The target is BtuD, the ATP-binding protein of the vitamin B12 ABC transporter from Vibrio.

Target sequence: MITVKDLAVDHRLLPCSFHIDAGEVLHLLGPNGSGKSTLIAALAGDISYQGKIKMGGKLLNETTLIEQAELRSYLQQSGRPTFNVPVFKYLQVSVPKWVNQASDVFTAVFTHLTEQFELKDKLHKPISHLSGGEWQRVRIVATCLQIWPEYNPHAKFVLFDEPAAALDIRFDSKFHQLAKHLADMGLTVIIANHDLNRSLHHADRVMLLSNGVLKYSGLPSEALTEERVKEVYQTSVVLHDLGKNRLFVFD

Starting minibinder: MTKILGYEFTDKETEEFLDFLIENGYSYSMVQIILAVMEGKSLEEHKEEVEKVIEEFLESKKK

Folding the sequences together gives this model.
């Protein structure tokens, strides 16, 4: 549960107010430079901001770094690794220290995530040797291991900044299934992405940003209209109704 | 070769450093700060703490 009032960051994000419920998947949408990464970094506690961010009634700027590290994890939009260790070591250090990594609970979660993202045969490879897609899958798993609710009772939310950008379509689908599962376990899941069609099907709520302004928010079916998408992305688009599913088609 | 706050680590030394962190009881939040620094984030308010941990690691290798 997150409450945001008059959140602003320099000229990059103008004052915005909203709330996000626990157990929901929120997608932040908008073109590059619209303020998505700035908003998500502020929610993560990574940058200075004006206004107030409350989590369960406590102000974010009154939480310690220790408390933040147990409450949330944050996958930044990032490039290639700047250091080199085996994949298993990178994953191991991402797990909370007080977790018994030999336990059945942890072993089951680790096995599940590494199999789901097809990393089992990569565990002994150096991270510098991974493809961009493999590295992104490792980062997604590491991000989840930090806050997995079955062994982290402090976990409240997880933030992903464009997590699917380096993924092929199969792993993109697996990521969104994972995001739903994290939300079903009670986490607040916040995803900055640019794929409107994924948001139509996977988001519980969306927020559309343009030029540092939160323009529209709500349920995907209500917030994502042809008119609003044309306005925010400044391009031709048609929204097709395919029965249970809706699809944006761009020229 | 990895640089952490100006200290240069070979790939083997980086792996040994992560082993050191796991084995020597550092808090989970300290490990996450160190990972962020290793990934290139500037966490100026924690620079001295991270440097102290690196120095403890380097001393441990002399023994």
């Amino acid at each position: 549960m997150i409450t945001v009032k008059d959140l602003a960051v320099d000229h990059r994000l103008l004052p915005c107010s909203f709330h996000i419920d626990a157990g929901e998947v929120l997608h932040l949408l908008g073109p590059n430079g619209s303020g998505k990464s700035t908003l998500i970094a502020a929610l993560a506690g990574d940058i200075s901001y004006q206004g107030k961010i409350k989590m369960g009634g406590k102000l974010l700027n009154e939480t310690t770094l220790i408390e933040q590290a147990e409450l949330r994890s944050y996958l930044q939009q990032s490039g290639r690794p700047t250091f080199n260790v085996p994949v298993f070591k990178y994953l191991q250090v991402s797990v909370p220290k007080w977790v018994n990594q030999a336990s059945d609970v942890f072993t089951a979660v680790f096995t599940h995530l590494t199999e789901q993202f097809e990393l089992k045969d990569k565990l002994h490879k150096p991270i510098s040797h991974l493809s961009g897609g493999e590295w992104q899958r490792v980062r997604i798993v590491a991000t989840c291991l930090q806050i997995w609710p079955e062994y982290n009772p402090h976990a409240k939310f997880v933030l992903f900044d464009e997590p699917a950008a380096a993924l092929d379509i199969r792993f993109d689908s697996k990521f969104h299934q994972l995001a739903k599962h994290l939300a079903d376990m009670g986490l607040t899941v916040i995803i900055a992405n640019h794929d409107l069609n994924r948001s139509l099907h996977h988001a519980d709520r969306v927020m559309l940003l343009s030029n540092g302004v939160l323009k529209y928010s709500g349920l995907p079916s209500e917030a994502l209209t042809e008119e609003r998408v044309k306005e925010v992305y400044q391009t031709s688009v048609v929204l097709h109704d395919l029965g249970k599913n809706r699809l944006f088609v761009f020229d | 070769m990895t640089k952490i706050l100006g200290y240069e680590f070979t790939d083997k030394e980086t792996e040994e450093f992560l082993d050191f962190l796991i084995e020597n009881g550092y808090s989970y939040s300290m490990v996450q700060i160190i990972l962020a620094v290793m990934e290139g984030k500037s966490l100026e308010e924690h620079k001295e703490e991270v440097e102290k941990v690196i120095e403890e690691f380097l001393e441990s290798k002399k023994k």

Nothing here has been measured: all structures and binding effects are computational predictions.

## Mutant 1: L18A

The first swap shortens L18, in the binder's first helix. The starting design cannot be placed reliably on the target, so this leucine's partners are unknown. The swap is predicted to impair binding, though the mutant's placement is also uncertain and there are no contacts to explain the result. The starting design remains the baseline.

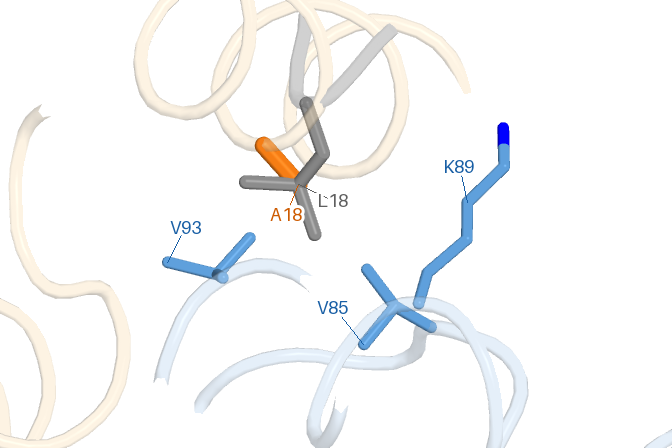
L18A near target V85, K89 and V93, with the old side chain gray, the new one orange and target residues blue. These views use one predicted model apiece and draw its polar contacts as dashes; some don't hold up in repeat predictions, and the text doesn't count them.

## Mutant 2: Y28F

Y28, in the binder's second helix, likewise has no trustworthy contacts yet. Removing its hydroxyl is predicted to improve binding, and Y28F joins the baseline. The binder now has a defined position, with the ring against target A69, S94, V95, P96 and Q146. Phenylalanine plausibly suits this partly nonpolar patch, but without an earlier pose to compare, we cannot say the hydroxyl was in the way.

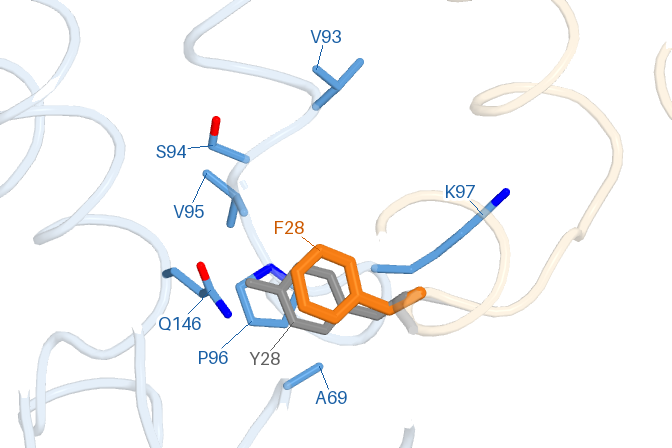
Y28F with target A69, V93 through K97, and Q146.

## Mutant 3: S29G

Next along the helix, binder S29 rests against target I66. Swapping it for glycine is predicted to improve binding greatly, so it is carried forward with Y28F.

G29 only grazes target I66 and A69, but binder Q32 now reaches target A69, and F28 reaches target K97. That lysine also trades a hydrogen bond to the backbone of binder I22 for one to binder N24. Glycine usually costs helix stability, so the likely compensation is that losing the side chain lets its neighbors settle closer.

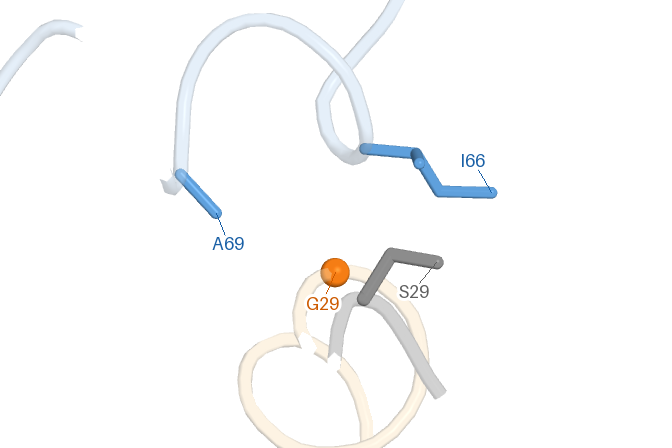
S29G beside target I66 and A69.

## Mutant 4: D19W

D19, on the binder's first helix, forms a salt bridge with target K89. Tryptophan here is predicted to impair binding and is not kept. It hardly contacts K89, although binder I33 picks up target I66. The large ring may be awkward to accommodate; this swap alone does not show that the salt bridge matters.

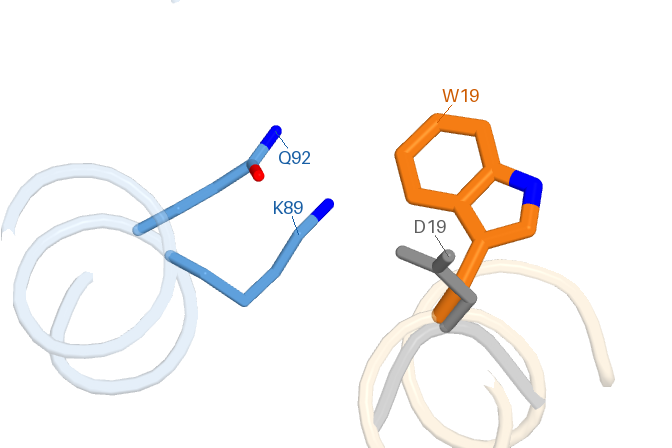
D19W with target K89 and Q92.

## Mutant 5: K41R

Binder loop residue K41 lies against target D46 in a salt bridge and hydrogen-bonds to target Q76. With arginine, predicted binding is about the same, and the baseline stays. R41 retains the salt bridge and leans on target Y74 and Q76, but loses the hydrogen bond and sits near the like charge of target R72. These changes may cancel.

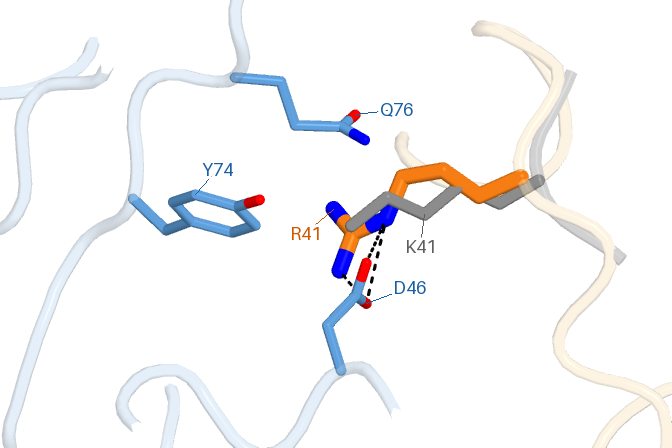
K41R among target D46, Y74 and Q76.

## Mutant 6: T2N

T2, in the binder's first strand, touches target F83. Asparagine is predicted to leave binding essentially unchanged, so threonine remains. N2 touches the same ring, suggesting that either small polar side chain will do.

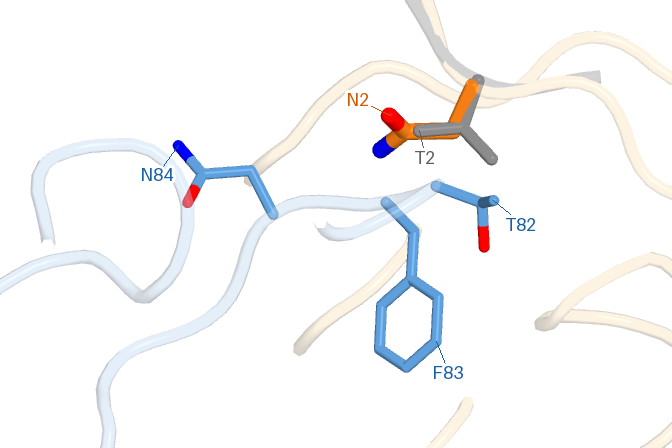
T2N near target T82, F83 and N84.

## Mutant 7: D19G

This swap removes the binder D19 side chain that pairs with target K89. Predicted binding hardly moves, and the baseline is unchanged. G19 only brushes K89, and binder Q32 loses its hydrogen bond to the backbone of target V93. The salt bridge therefore looks dispensable, which points to bulk as tryptophan's problem.

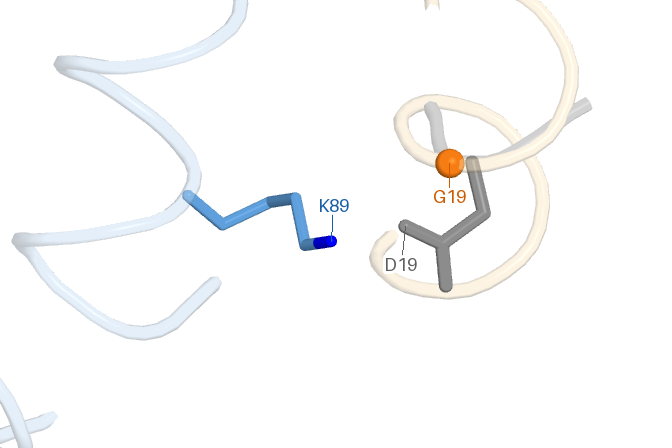
D19G beside target K89.

## Mutant 8: L18Q

In the current baseline, binder L18 sits against target V85 and K89. Glutamine is predicted to impair binding severely and is dropped. The binder can no longer be placed with confidence, so new contacts cannot be read. Together with L18A, this suggests that the position needs both size and hydrophobicity, whether for the interface or for the binder's own fold.

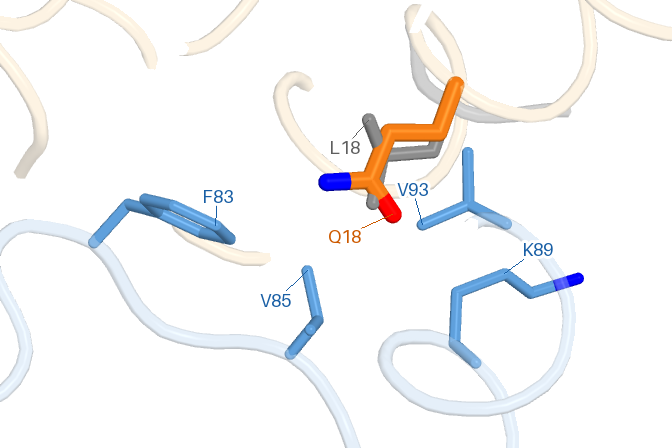
L18Q laid onto the baseline's pose, with target F83, V85, K89 and V93.

## Mutant 9: M38I

M38, late in the binder's second helix, contacts target F83 and makes a backbone hydrogen bond to target T82. The swap is predicted to impair binding sharply, so methionine stays. I38 still meets F83, but the hydrogen bond is gone, and new contacts from binder I33 to target I66 and binder E39 to F83 do not compensate. Isoleucine branches next to the backbone and may shift this end of the helix.

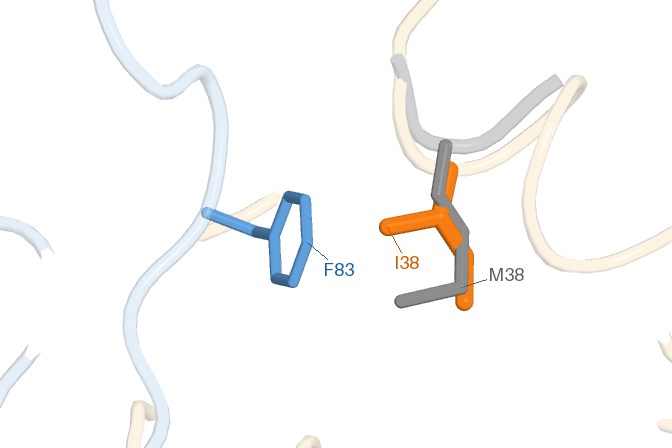
M38I against target F83.

## Mutant 10: F28M

Binder F28 touches target A69, S94, V95, P96, K97 and Q146. Replacing its ring with methionine is predicted to impair binding strongly, and the baseline holds. M28 loses S94 and K97, and the backbones of binder L21, N24 and Y26 all release K97, although binder Q32 gains target Q146. The ring probably helps hold the lysine where those hydrogen bonds can form.

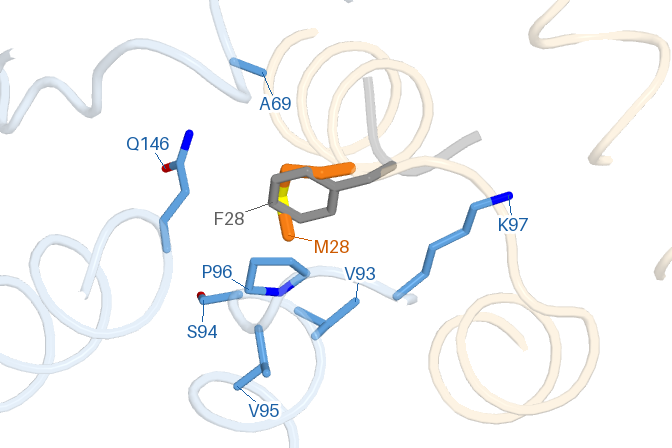
F28M with target A69, V93 through K97, and Q146.

## Mutant 11: F28Y

This swap returns tyrosine to the patch F28 occupies, now with G29 next door. No real change in binding is predicted, so phenylalanine stays. Y28 keeps all the ring's contacts and hydrogen-bonds to the backbone of target S94, while binder I33 gains target I66. Either ring apparently serves, and phenylalanine's earlier advantage seems to depend on having serine at binder position 29.

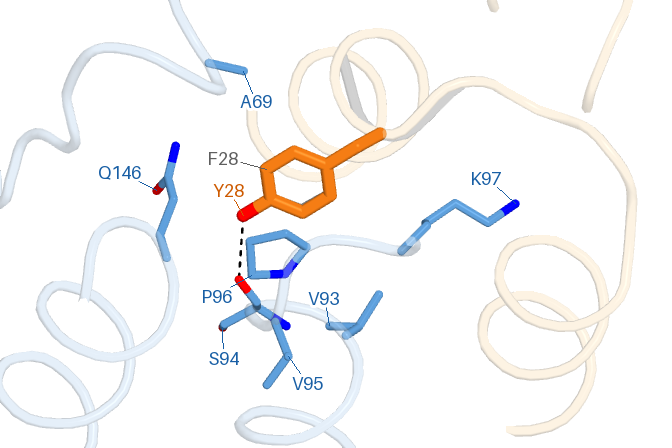
F28Y amid target A69, V93 through K97, and Q146.

## Mutant 12: V31Q

V31, in the binder's second helix, makes only glancing contact with target V93 and K97. Glutamine is predicted to be neutral for binding and is not adopted. Q31 lies against V93 and hydrogen-bonds to its backbone, which may merely repay the cost of taking a flexible amide out of water.

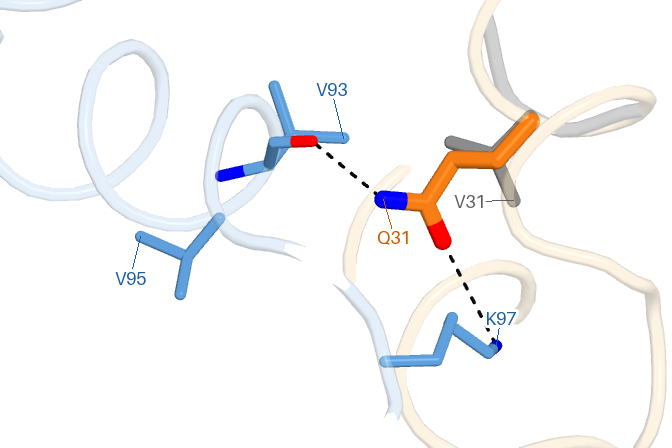
V31Q near target V93, V95 and K97.

## Mutant 13: E39R

Binder E39, on the same helix, hydrogen-bonds to target Y90. Reversing its charge is predicted to impair binding, so glutamate is retained. R39 still bonds to Y90, but neighboring M38 loses its backbone hydrogen bond to target T82. M38I loses that bond too, making it a plausible shared cause.

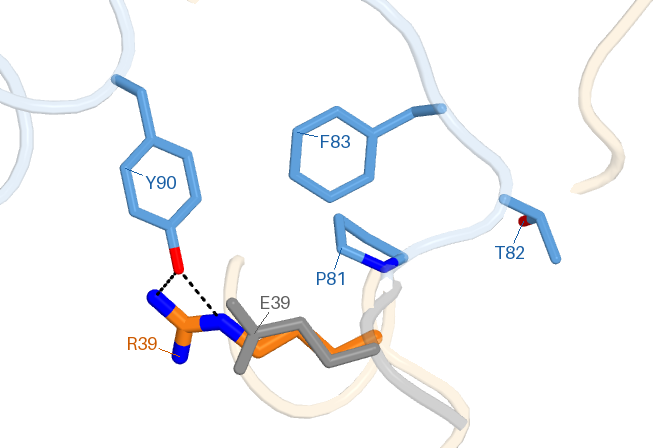
E39R with target P81, T82, F83 and Y90.

## Mutant 14: F28L

Leucine replaces the binder ring that spans target A69, S94 through K97, and Q146. This is predicted to impair binding, and the baseline stands. L28 keeps only A69, P96 and Q146. Target K97 loses the backbones of binder L21, N24 and Y26 but finds that of G25, while binder V31 and Q32 gain target V93 and Q146, respectively. Those replacements may explain why leucine costs less than methionine.

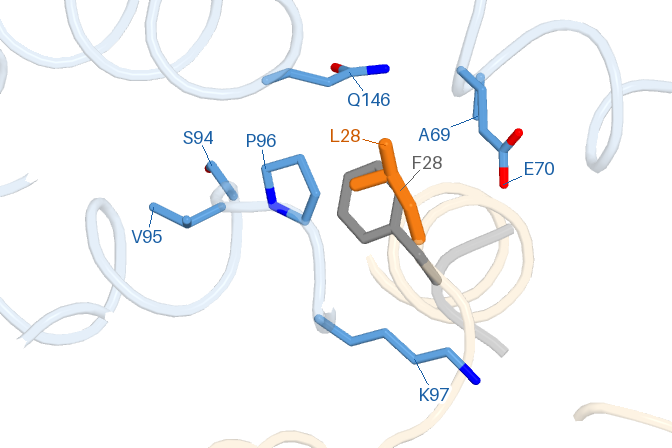
F28L with target A69, E70, S94 through K97, and Q146.

## Mutant 15: N24D

N24, in the loop between the binder's helices, hydrogen-bonds to target K97 through its backbone. Predicted binding stays level with aspartate, and the swap is not carried forward. D24 makes the same bond, as one might expect when the side chain is not the partner, and its charge brings no evident benefit.

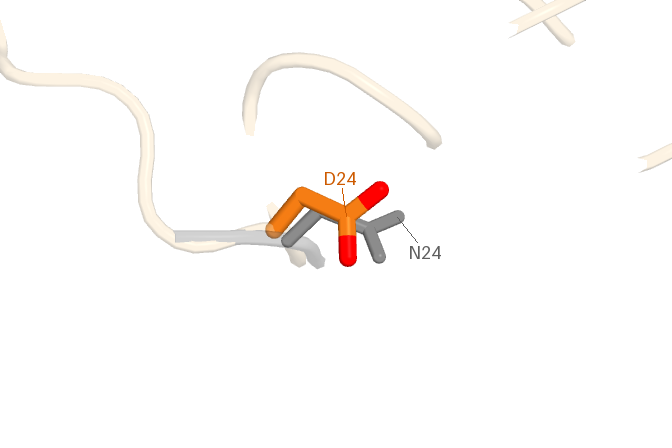
N24D, with no target residue close enough to draw.

## Mutant 16: S27Y

Binder S27, in the same loop, lightly touches target I66 and K97. Tyrosine is predicted to impair binding heavily, so serine stays. Y27 rests on I66, but K97 loses contact with binder F28 and with the backbones of binder L21 and Y26. The added bulk probably props the loop away from the target.

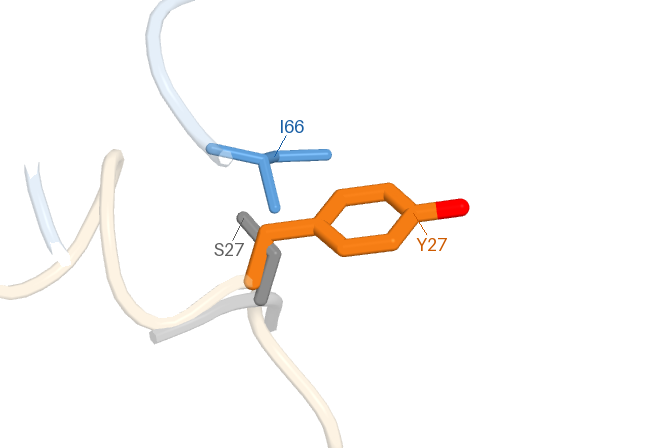
S27Y beside target I66.

## Mutant 17: F28S

Here a small polar side chain replaces binder F28 against target A69, S94 through K97, and Q146. The swap is predicted to impair binding greatly and is discarded. S28 touches P96 and hydrogen-bonds to the K97 backbone. Binder L21 and Y26 lose their bonds to K97, and binder Q32 gains target Q146 but loses its bond to target V93. Serine is presumably too small to stand in for a ring.

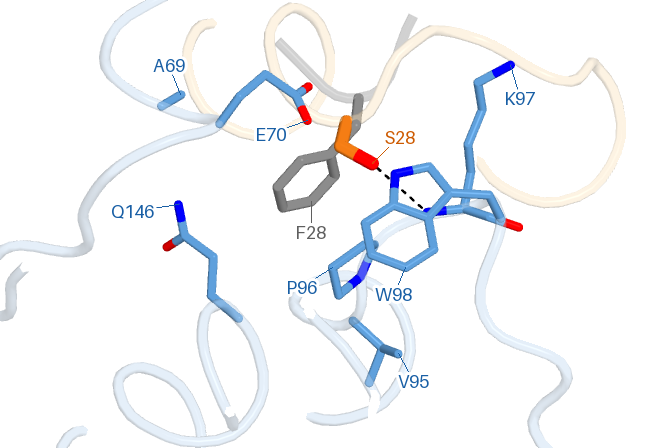
F28S with target A69, E70, V95 through W98, and Q146.

## The resulting design

The best design is Y28F+S29G, which is predicted to bind far better than the start and has a confidently modelled interface.

Final sequence: MTKILGYEFTDKETEEFLDFLIENGYSFGMVQIILAVMEGKSLEEHKEEVEKVIEEFLESKKK

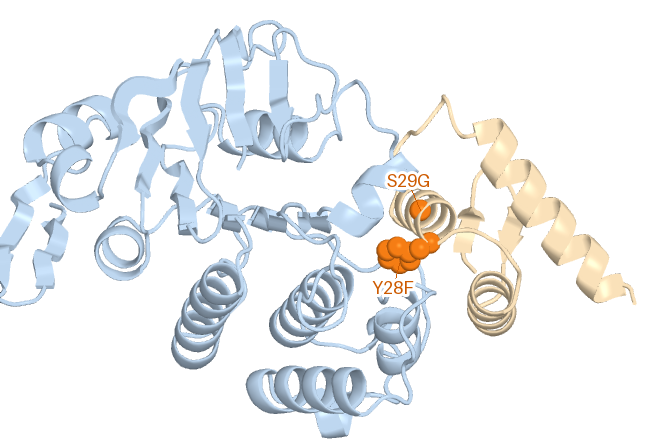
The final complex, with the target pale blue, the binder pale orange and the Y28F+S29G changes as orange spheres.

## What the predictions favor

The predictions favor an aromatic ring at binder position 28, lying against target A69, Q146 and S94 through K97. With glycine at 29, phenylalanine and tyrosine do about equally well, while leucine, methionine and serine fall short. Small neighbors, S27 and G29, seem to let the binder's backbone hydrogen-bond to target K97. Avoid bulk at 27.

Elsewhere, the predictions favor hydrophobic leucine at binder position 18, against target V85 and K89, over alanine or glutamine. They also favor unbranched methionine at 38 against target F83 and glutamate at 39 facing target Y90. Avoid isoleucine at 38 and arginine at 39, which each cost the backbone bond to target T82.

Binder positions 2, 24, 31 and 41 tolerate the swaps tried, and 19 accepts glycine but not tryptophan. Added hydrogen bonds bring no clear predicted gain, so the priority is to preserve the hydrophobic contacts and the backbone bonds to target K97 and T82.